# Mutations in a nanobody designed against an Actinomycetota cytidine deaminase

Target, cytidine deaminase: MNEIDWNALRDNAHGAMRHAYAPYSNFPVGAAALVDDNRIVTGCNVENVSYGLGLCAECGLVSNLHSTGGGRLVAFSCCDSRREILMPCGRCRQLLYEFGGADLLVDTATGPRRLAELLPDAFGPDNLDEGRVNNHA

Starting nanobody, numbered sequentially like the target: QVQLQESGGGLVQAGGSLRLSCAASGSIGKNYLMTWYRQAPGKQREWVATMTSEGYLSYASSVEGRFTLSRDNAKNTVYLQMNSLKPEDTAVYYCNLGEGLRSYWGQGTQVTVSS

Modelled complex:
């Protein structure tokens, strides 16, 4: 069994952040994820003057996932220029759900959490048991 | 529906060892996470360790090197081997199973480490 190297993921996320194109917000973001074949894939945000065309770090990350062979995301970390761990936005959580599923481990300040905990009631491929989500919470 | 039963807690002297078990009953899918949390009196519940169904492991820094996760798939049971126990490890230990949008909790097992 393989131990997840969260420090390596955080270092890779910070490295990717340095390549961000964020002239409009001045808020560069980098992301890194562990793939189920032990690759690390990365992405950074790429802004556009037309905000509807901006790409979050997670967009670049999932494009990198597939351009380097596909697979499933196992663990994910995202940071800003201060190395503060960032939570993906709602759009990006849904994007990550497609490629990592409910059990993708997301780095947080208090330990890793399942992506599903960050997307309660999200509609996706596995939403068949929605009526049971809160039965024993 | 899944039910979780923790066992293996008890009283042990500092430096000792315990092995906690989390047995799952019911139907579980192929993709899940088993997580151990602990809660000491007057403190917030803290994350201890996680095992994915694929066999990836993650440990809190406070327990890394001392605690080891393992599993027995035939028994649907995850184990937490706790070595070199410290009084600071005293807490109720809970297991959690995450599967899809569902999350299940056990009742907890008390671990007490005397100095």

All structures and binding effects described here were computed rather than measured.

## Round 1: Tyr56 to Ala, Leu101 to Tyr

With the starting nanobody as the reference, alanine in place of Tyr56 (CDR2) and tyrosine in place of Leu101 (CDR3) sharply lowered predicted affinity. No reliable complex emerged. Tyr56 had packed against target Asn2, Ile4, Leu34 and Val74 and hydrogen-bonded to Asn38 and the Asp36 backbone, whereas Leu101 only grazed the target. Losing the Tyr56 ring was the likelier cause, though untested alone.

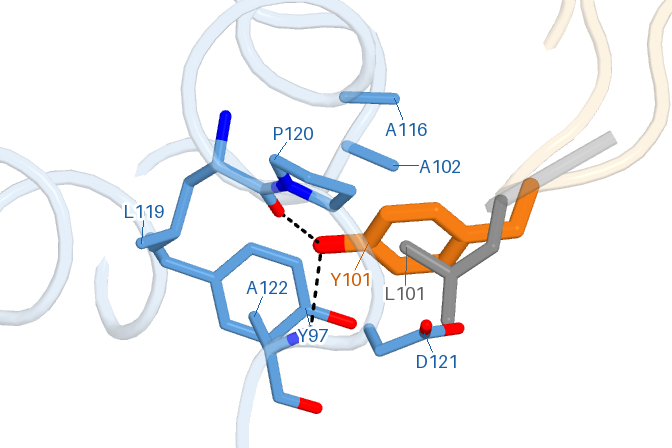
Tyrosine (orange) in place of Leu101 (gray), with target residues including Tyr97, Ala116 and Ala122 in blue. In every panel, a dashed line is a polar contact in that particular model; the discussion ignores those that don't recur across predictions.

## Round 2: Leu57 to Thr

The next mutation put threonine in place of Leu57 in CDR2. Relative to the reference, predicted affinity fell. Both residues lay against target Met1 and formed backbone hydrogen bonds with Asn2 and Ile4. The unchanged contacts left the decline unexplained, although a smaller, more polar side chain may cover methionine less well.

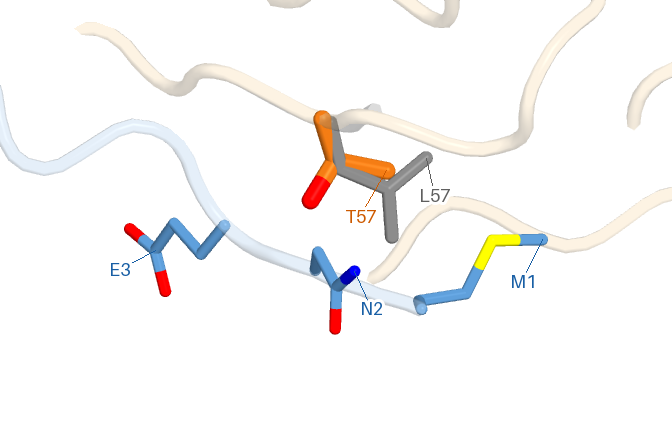
Threonine in place of Leu57, beside target Met1, Asn2 and Glu3.

## Round 3: Leu33 to Lys

Benchmarked against the reference, the variant with lysine in place of Leu33 (CDR1) ranked far lower for predicted binding. Leucine had rested on target Asp103, Leu105 and Arg114; lysine gave no dependable pose. A positive charge probably suited neither the hydrophobic Leu105 nor the like-charged Arg114.

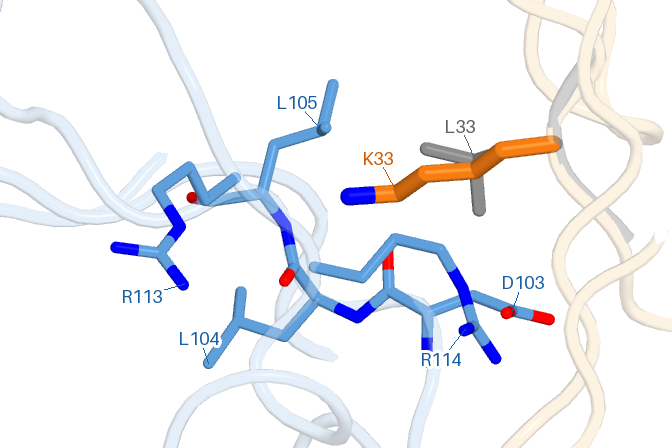
Lysine in place of Leu33, overlaid on the earlier pose near target Asp103, Leu105 and Arg114.

## Round 4: Thr50 to Glu

With the reference as baseline, glutamate in place of Thr50 (CDR2) greatly reduced predicted affinity. Threonine had packed against target Leu105, and the variant could not be placed with confidence. Burying a carboxylate against leucine would likely cost hydration without supplying a polar partner.

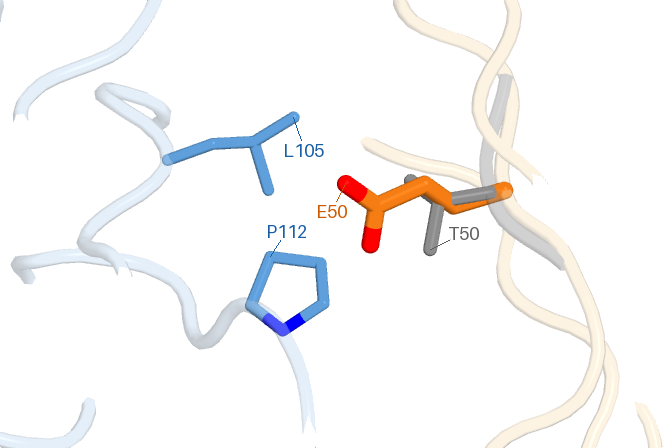
Glutamate in place of Thr50, overlaid on the earlier pose near target Leu105 and Pro112.

## Round 5: Ser58 to Val, Tyr104 to Gln

This round combined valine in place of Ser58 (CDR2) with glutamine in place of Tyr104 (CDR3). Predicted affinity dropped far below the reference, and the pose became uncertain. Ser58 had hydrogen-bonded to target Trp6, which valine's side chain cannot do. Tyr104 had made no stable target contact, but an indirect effect remained possible.

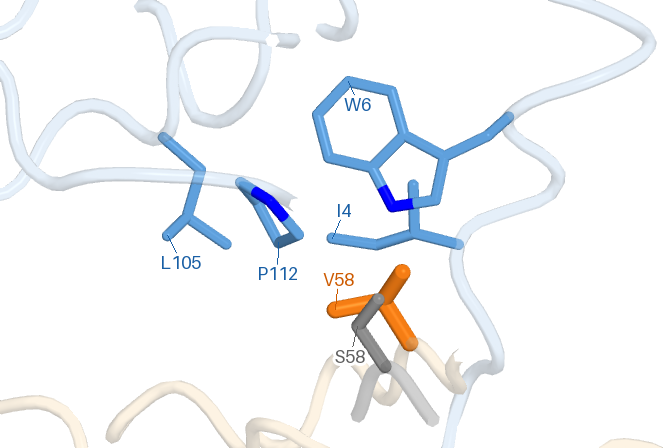
Valine in place of Ser58, near target Ile4, Trp6, Leu105 and Pro112.

## Round 6: Thr50 to Leu

The variant with leucine in place of Thr50 ranked about level with the reference for predicted binding and was not kept. Leucine retained the contact with target Leu105 and also reached Pro112. This nonpolar patch apparently tolerated a hydrocarbon better than glutamate, without rewarding the added contact.

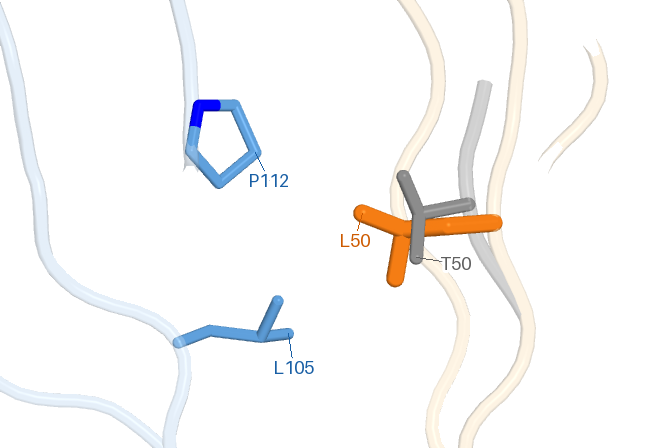
Leucine in place of Thr50, beside target Leu105 and Pro112.

## Round 7: Asn31 to Ser, Glu99 to Gln

Against the reference, serine in place of Asn31 (CDR1) and glutamine in place of Glu99 (CDR3) raised predicted affinity. Ser31 hydrogen-bonded to target Asp103, which asparagine had only brushed. Glu99 had lightly touched Asp103 and Arg114, and Gln99 grazed only Arg114. The new bond or the removal of negative charge near Asp103 may have helped, although binder Tyr56 lost its bond to Asn38. This variant became the reference.

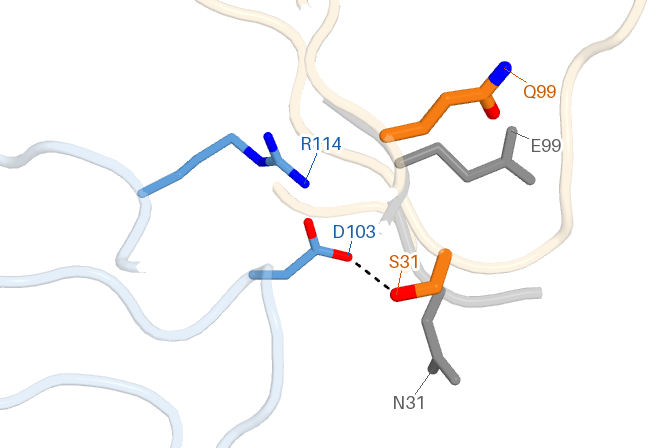
Serine in place of Asn31 and glutamine in place of Glu99, with target Asp103 and Arg114.

## Round 8: Gly29 to Ser

Next came serine in place of Gly29 in CDR1. Predicted affinity rose above the reference, and the mutation was carried forward. Neither residue touched the target consistently. Elsewhere, the backbone of binder Arg102 gained a hydrogen bond to target Arg114, while binder Ser31 and Tyr32 lost theirs to Asp103, and Gly55 its bond to Asn2. These contacts did not explain the gain; serine may have restricted the loop's flexibility.

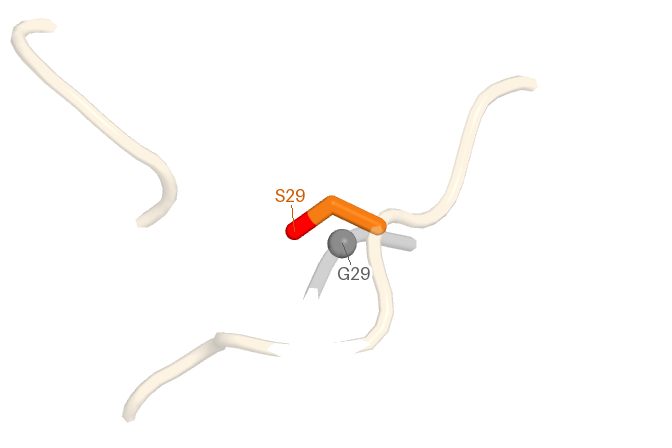
Serine in place of Gly29, with no target residue near enough to draw.

## Round 9: Leu33 to Tyr

Compared with the reference, the variant with tyrosine in place of Leu33 ranked much lower for predicted binding. Tyrosine met the same target residues, Asp103, Leu105 and Arg114, but the bond from binder Arg102 to Arg114 disappeared. The ring may have been too bulky for the site.

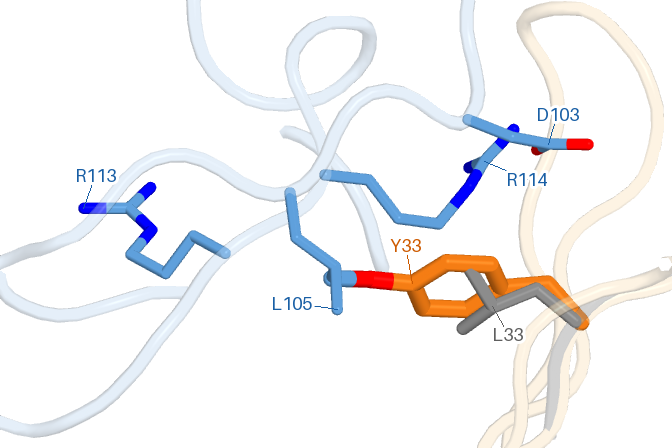
Tyrosine in place of Leu33 near target Asp103, Leu105 and Arg114, with the earlier binder overlaid on the new pose.

## Round 10: Ser58 to Pro, Leu101 to Phe

Proline in place of Ser58 and phenylalanine in place of Leu101 took predicted affinity far below the reference. No credible pose remained. Proline removed the hydroxyl that bonded to target Trp6 and may have distorted the CDR2 backbone. Leu101 had by now been resting on target Tyr97, so either mutation could have been responsible.

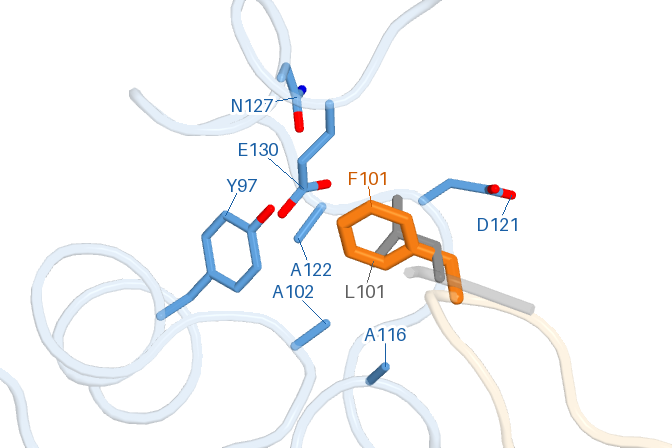
Phenylalanine in place of Leu101, near target Tyr97, Ala116 and Ala122.

## Round 11: Tyr56 to Val, Ser103 to Arg

Valine in place of Tyr56 was paired with arginine in place of Ser103 (CDR3). Relative to the reference, predicted affinity fell steeply, leaving no well-defined complex. Valine was probably too short to span target Asn2, Ile4, Leu34 and Val74 as tyrosine had. Ser103 had grazed target Arg114, so arginine might also have introduced repulsion.

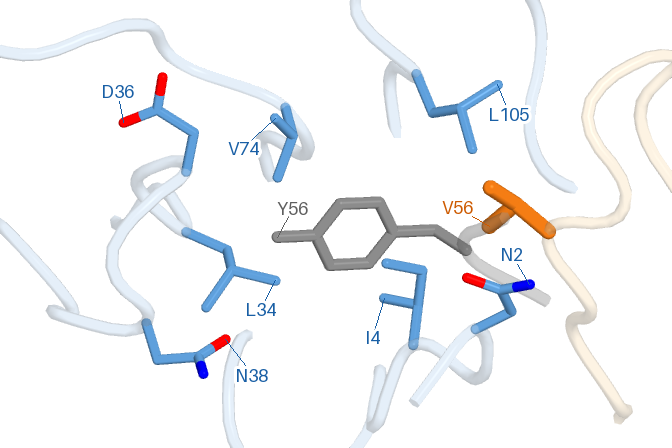
Valine in place of Tyr56, near target Asn2, Ile4, Leu34 and Val74.

## Round 12: Gly55 to Asn, Ser58 to Asp

The variant with asparagine in place of Gly55 and aspartate in place of Ser58, both in CDR2, ranked far below the reference for predicted binding. Its placement was unreliable. Gly55 had lightly touched target Asn2, and Ser58 had bonded to Trp6. A side chain at 55 could have strained the turn, or a charge at 58 could have been unfavorable beside the indole.

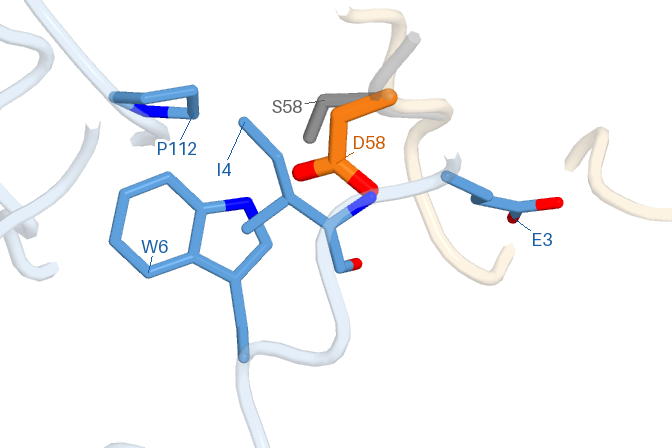
Aspartate in place of Ser58, overlaid on the earlier pose near target Glu3, Ile4 and Trp6.

## Round 13: Gly98 to Ser

With the reference as baseline, serine in place of Gly98 (CDR3) greatly lowered predicted affinity. Glycine had only skimmed target Asp103 and Arg114. Serine hydrogen-bonded to Arg114 and Glu117, while binder Arg102 lost its backbone bond to Arg114. The new bonds may have come at the expense of a loop shape that required glycine.

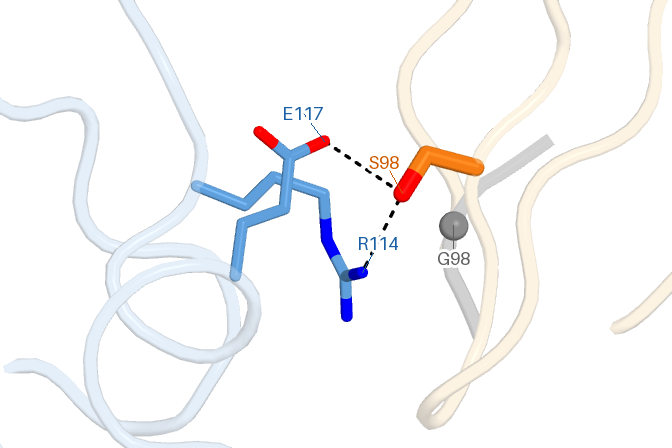
Serine in place of Gly98, beside target Arg114 and Glu117.

## Round 14: Tyr56 to Val

Valine in place of Tyr56 was then tested alone. Predicted affinity was far lower than the reference's, again without a trustworthy pose. This mutation was therefore sufficient for a loss like that in round 11, suggesting that the ring's packing on target Asn2, Ile4, Leu34 and Val74 anchored the complex.

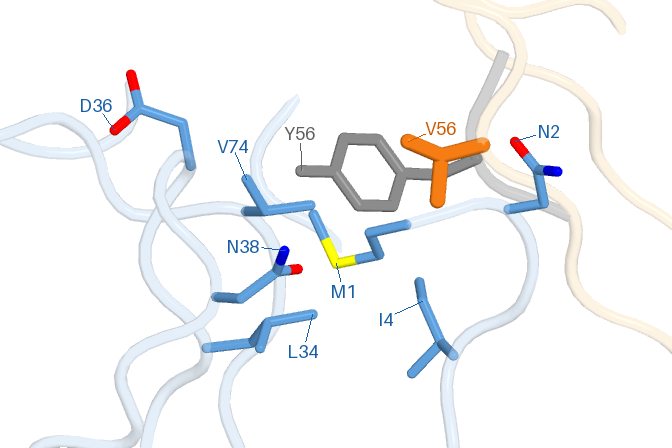
Valine in place of Tyr56, with target Asn2, Ile4, Leu34 and Val74 nearby.

## Round 15: Thr50 to Met, Gly100 to Leu

Benchmarked against the reference, the variant with methionine in place of Thr50 and leucine in place of Gly100 (CDR3) ranked much lower for predicted binding. Met50 added target Pro112 to the Leu105 contact, and Leu100 kept glycine's backbone bond to Arg114. Binder Ser31 and Tyr32 regained their bonds to Asp103, but Leu33 lost contact with Asp103, Leu101 with Tyr97, and Arg102 its bond to Arg114. Since leucine had been tolerated at 50, distortion of CDR3 by Leu100 was a plausible but unproven cause.

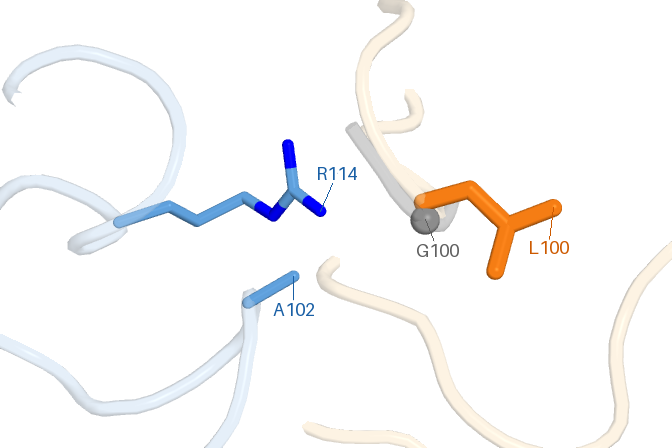
Leucine in place of Gly100, near target Ala102 and Arg114.

## Round 16: Ser58 to Gln, Gly100 to Ser

Glutamine in place of Ser58 and serine in place of Gly100 sharply reduced predicted affinity from the reference level. The original residues had bonded to target Trp6 and Arg114, respectively, and the variant had no convincing pose. Both positions may have lacked room for larger residues, but their effects could not be separated.

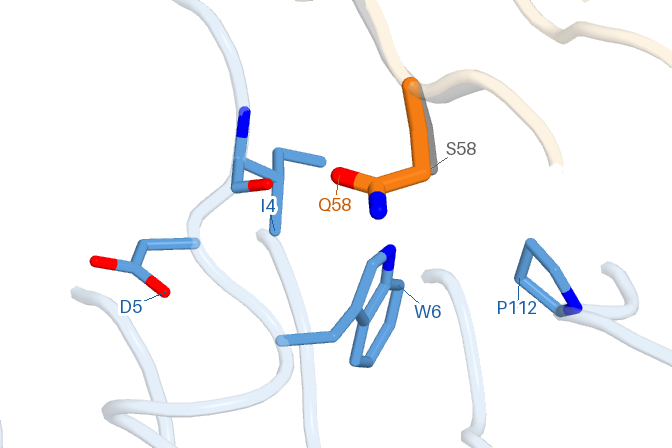
Glutamine in place of Ser58, overlaid on the earlier pose near target Ile4, Asp5 and Trp6.

## Round 17: Leu33 to Val, Arg102 to Asp

This round put valine in place of Leu33 and aspartate in place of Arg102 (CDR3). Predicted affinity rose relative to the reference, and both were kept. Val33 preserved the packing on target Asp103, Leu105 and Arg114, whereas Asp102 only brushed Arg114, losing the backbone bond. Binder Ser31 and Tyr32 recovered their bonds to Asp103, and Gly55 its bond to Asn2, while Leu101 left Tyr97. A closer fit at 33 or less positive charge near Arg114 could have contributed.

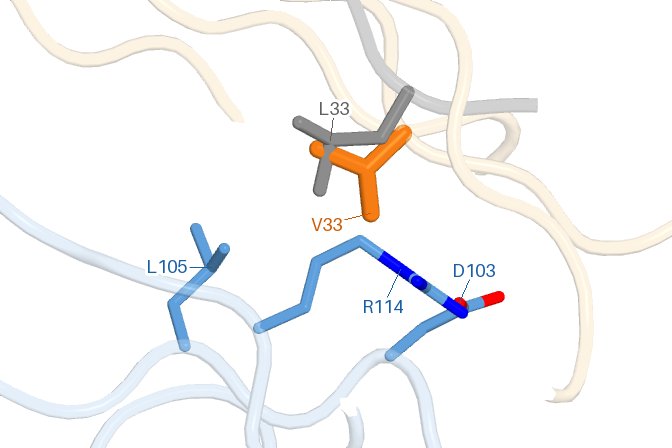
Valine in place of Leu33, against target Asp103, Leu105 and Arg114.

## Final design and the target's preferences

The best design carried Ser29, Ser31, Val33, Gln99 and Asp102. It ranked far above the start for predicted binding, with a confidently modelled interface.

Final sequence: QVQLQESGGGLVQAGGSLRLSCAASGSISKSYVMTWYRQAPGKQREWVATMTSEGYLSYASSVEGRFTLSRDNAKNTVYLQMNSLKPEDTAVYYCNLGQGLDSYWGQGTQVTVSS

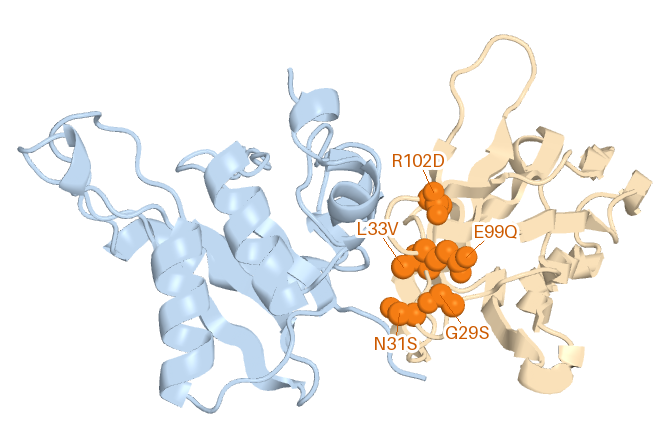
The final complex, with the target pale blue, the binder pale orange and the mutated side chains as orange spheres.

The predictions favored an intact CDR2 along the target's N-terminus: a large aromatic Tyr56 on Ile4, Leu34 and Val74, hydrophobic Leu57 on Met1, and backbone bonds from Gly55 and Leu57. Ser58 bonded to Trp6, and every variant replacing it fared much worse, though each carried a second mutation. Binder Glu54 formed a salt bridge with target Arg72, and framework Trp47 covered Gly111 and Pro112; neither was varied.

Around target Leu105, the predictions favored a compact aliphatic residue at binder position 33 and uncharged threonine or leucine at 50. Near target Asp103 and Arg114, they favored a small hydrogen-bond donor at 31, neutral Gln99 and acidic Asp102, each tested only in a pair, and glycine at 98 and probably 100. Serine at 29 helped without a steady contact. The changes to avoid were shrinking Tyr56, placing charge against Leu105, and adding bulk at 33 or at the CDR3 glycines.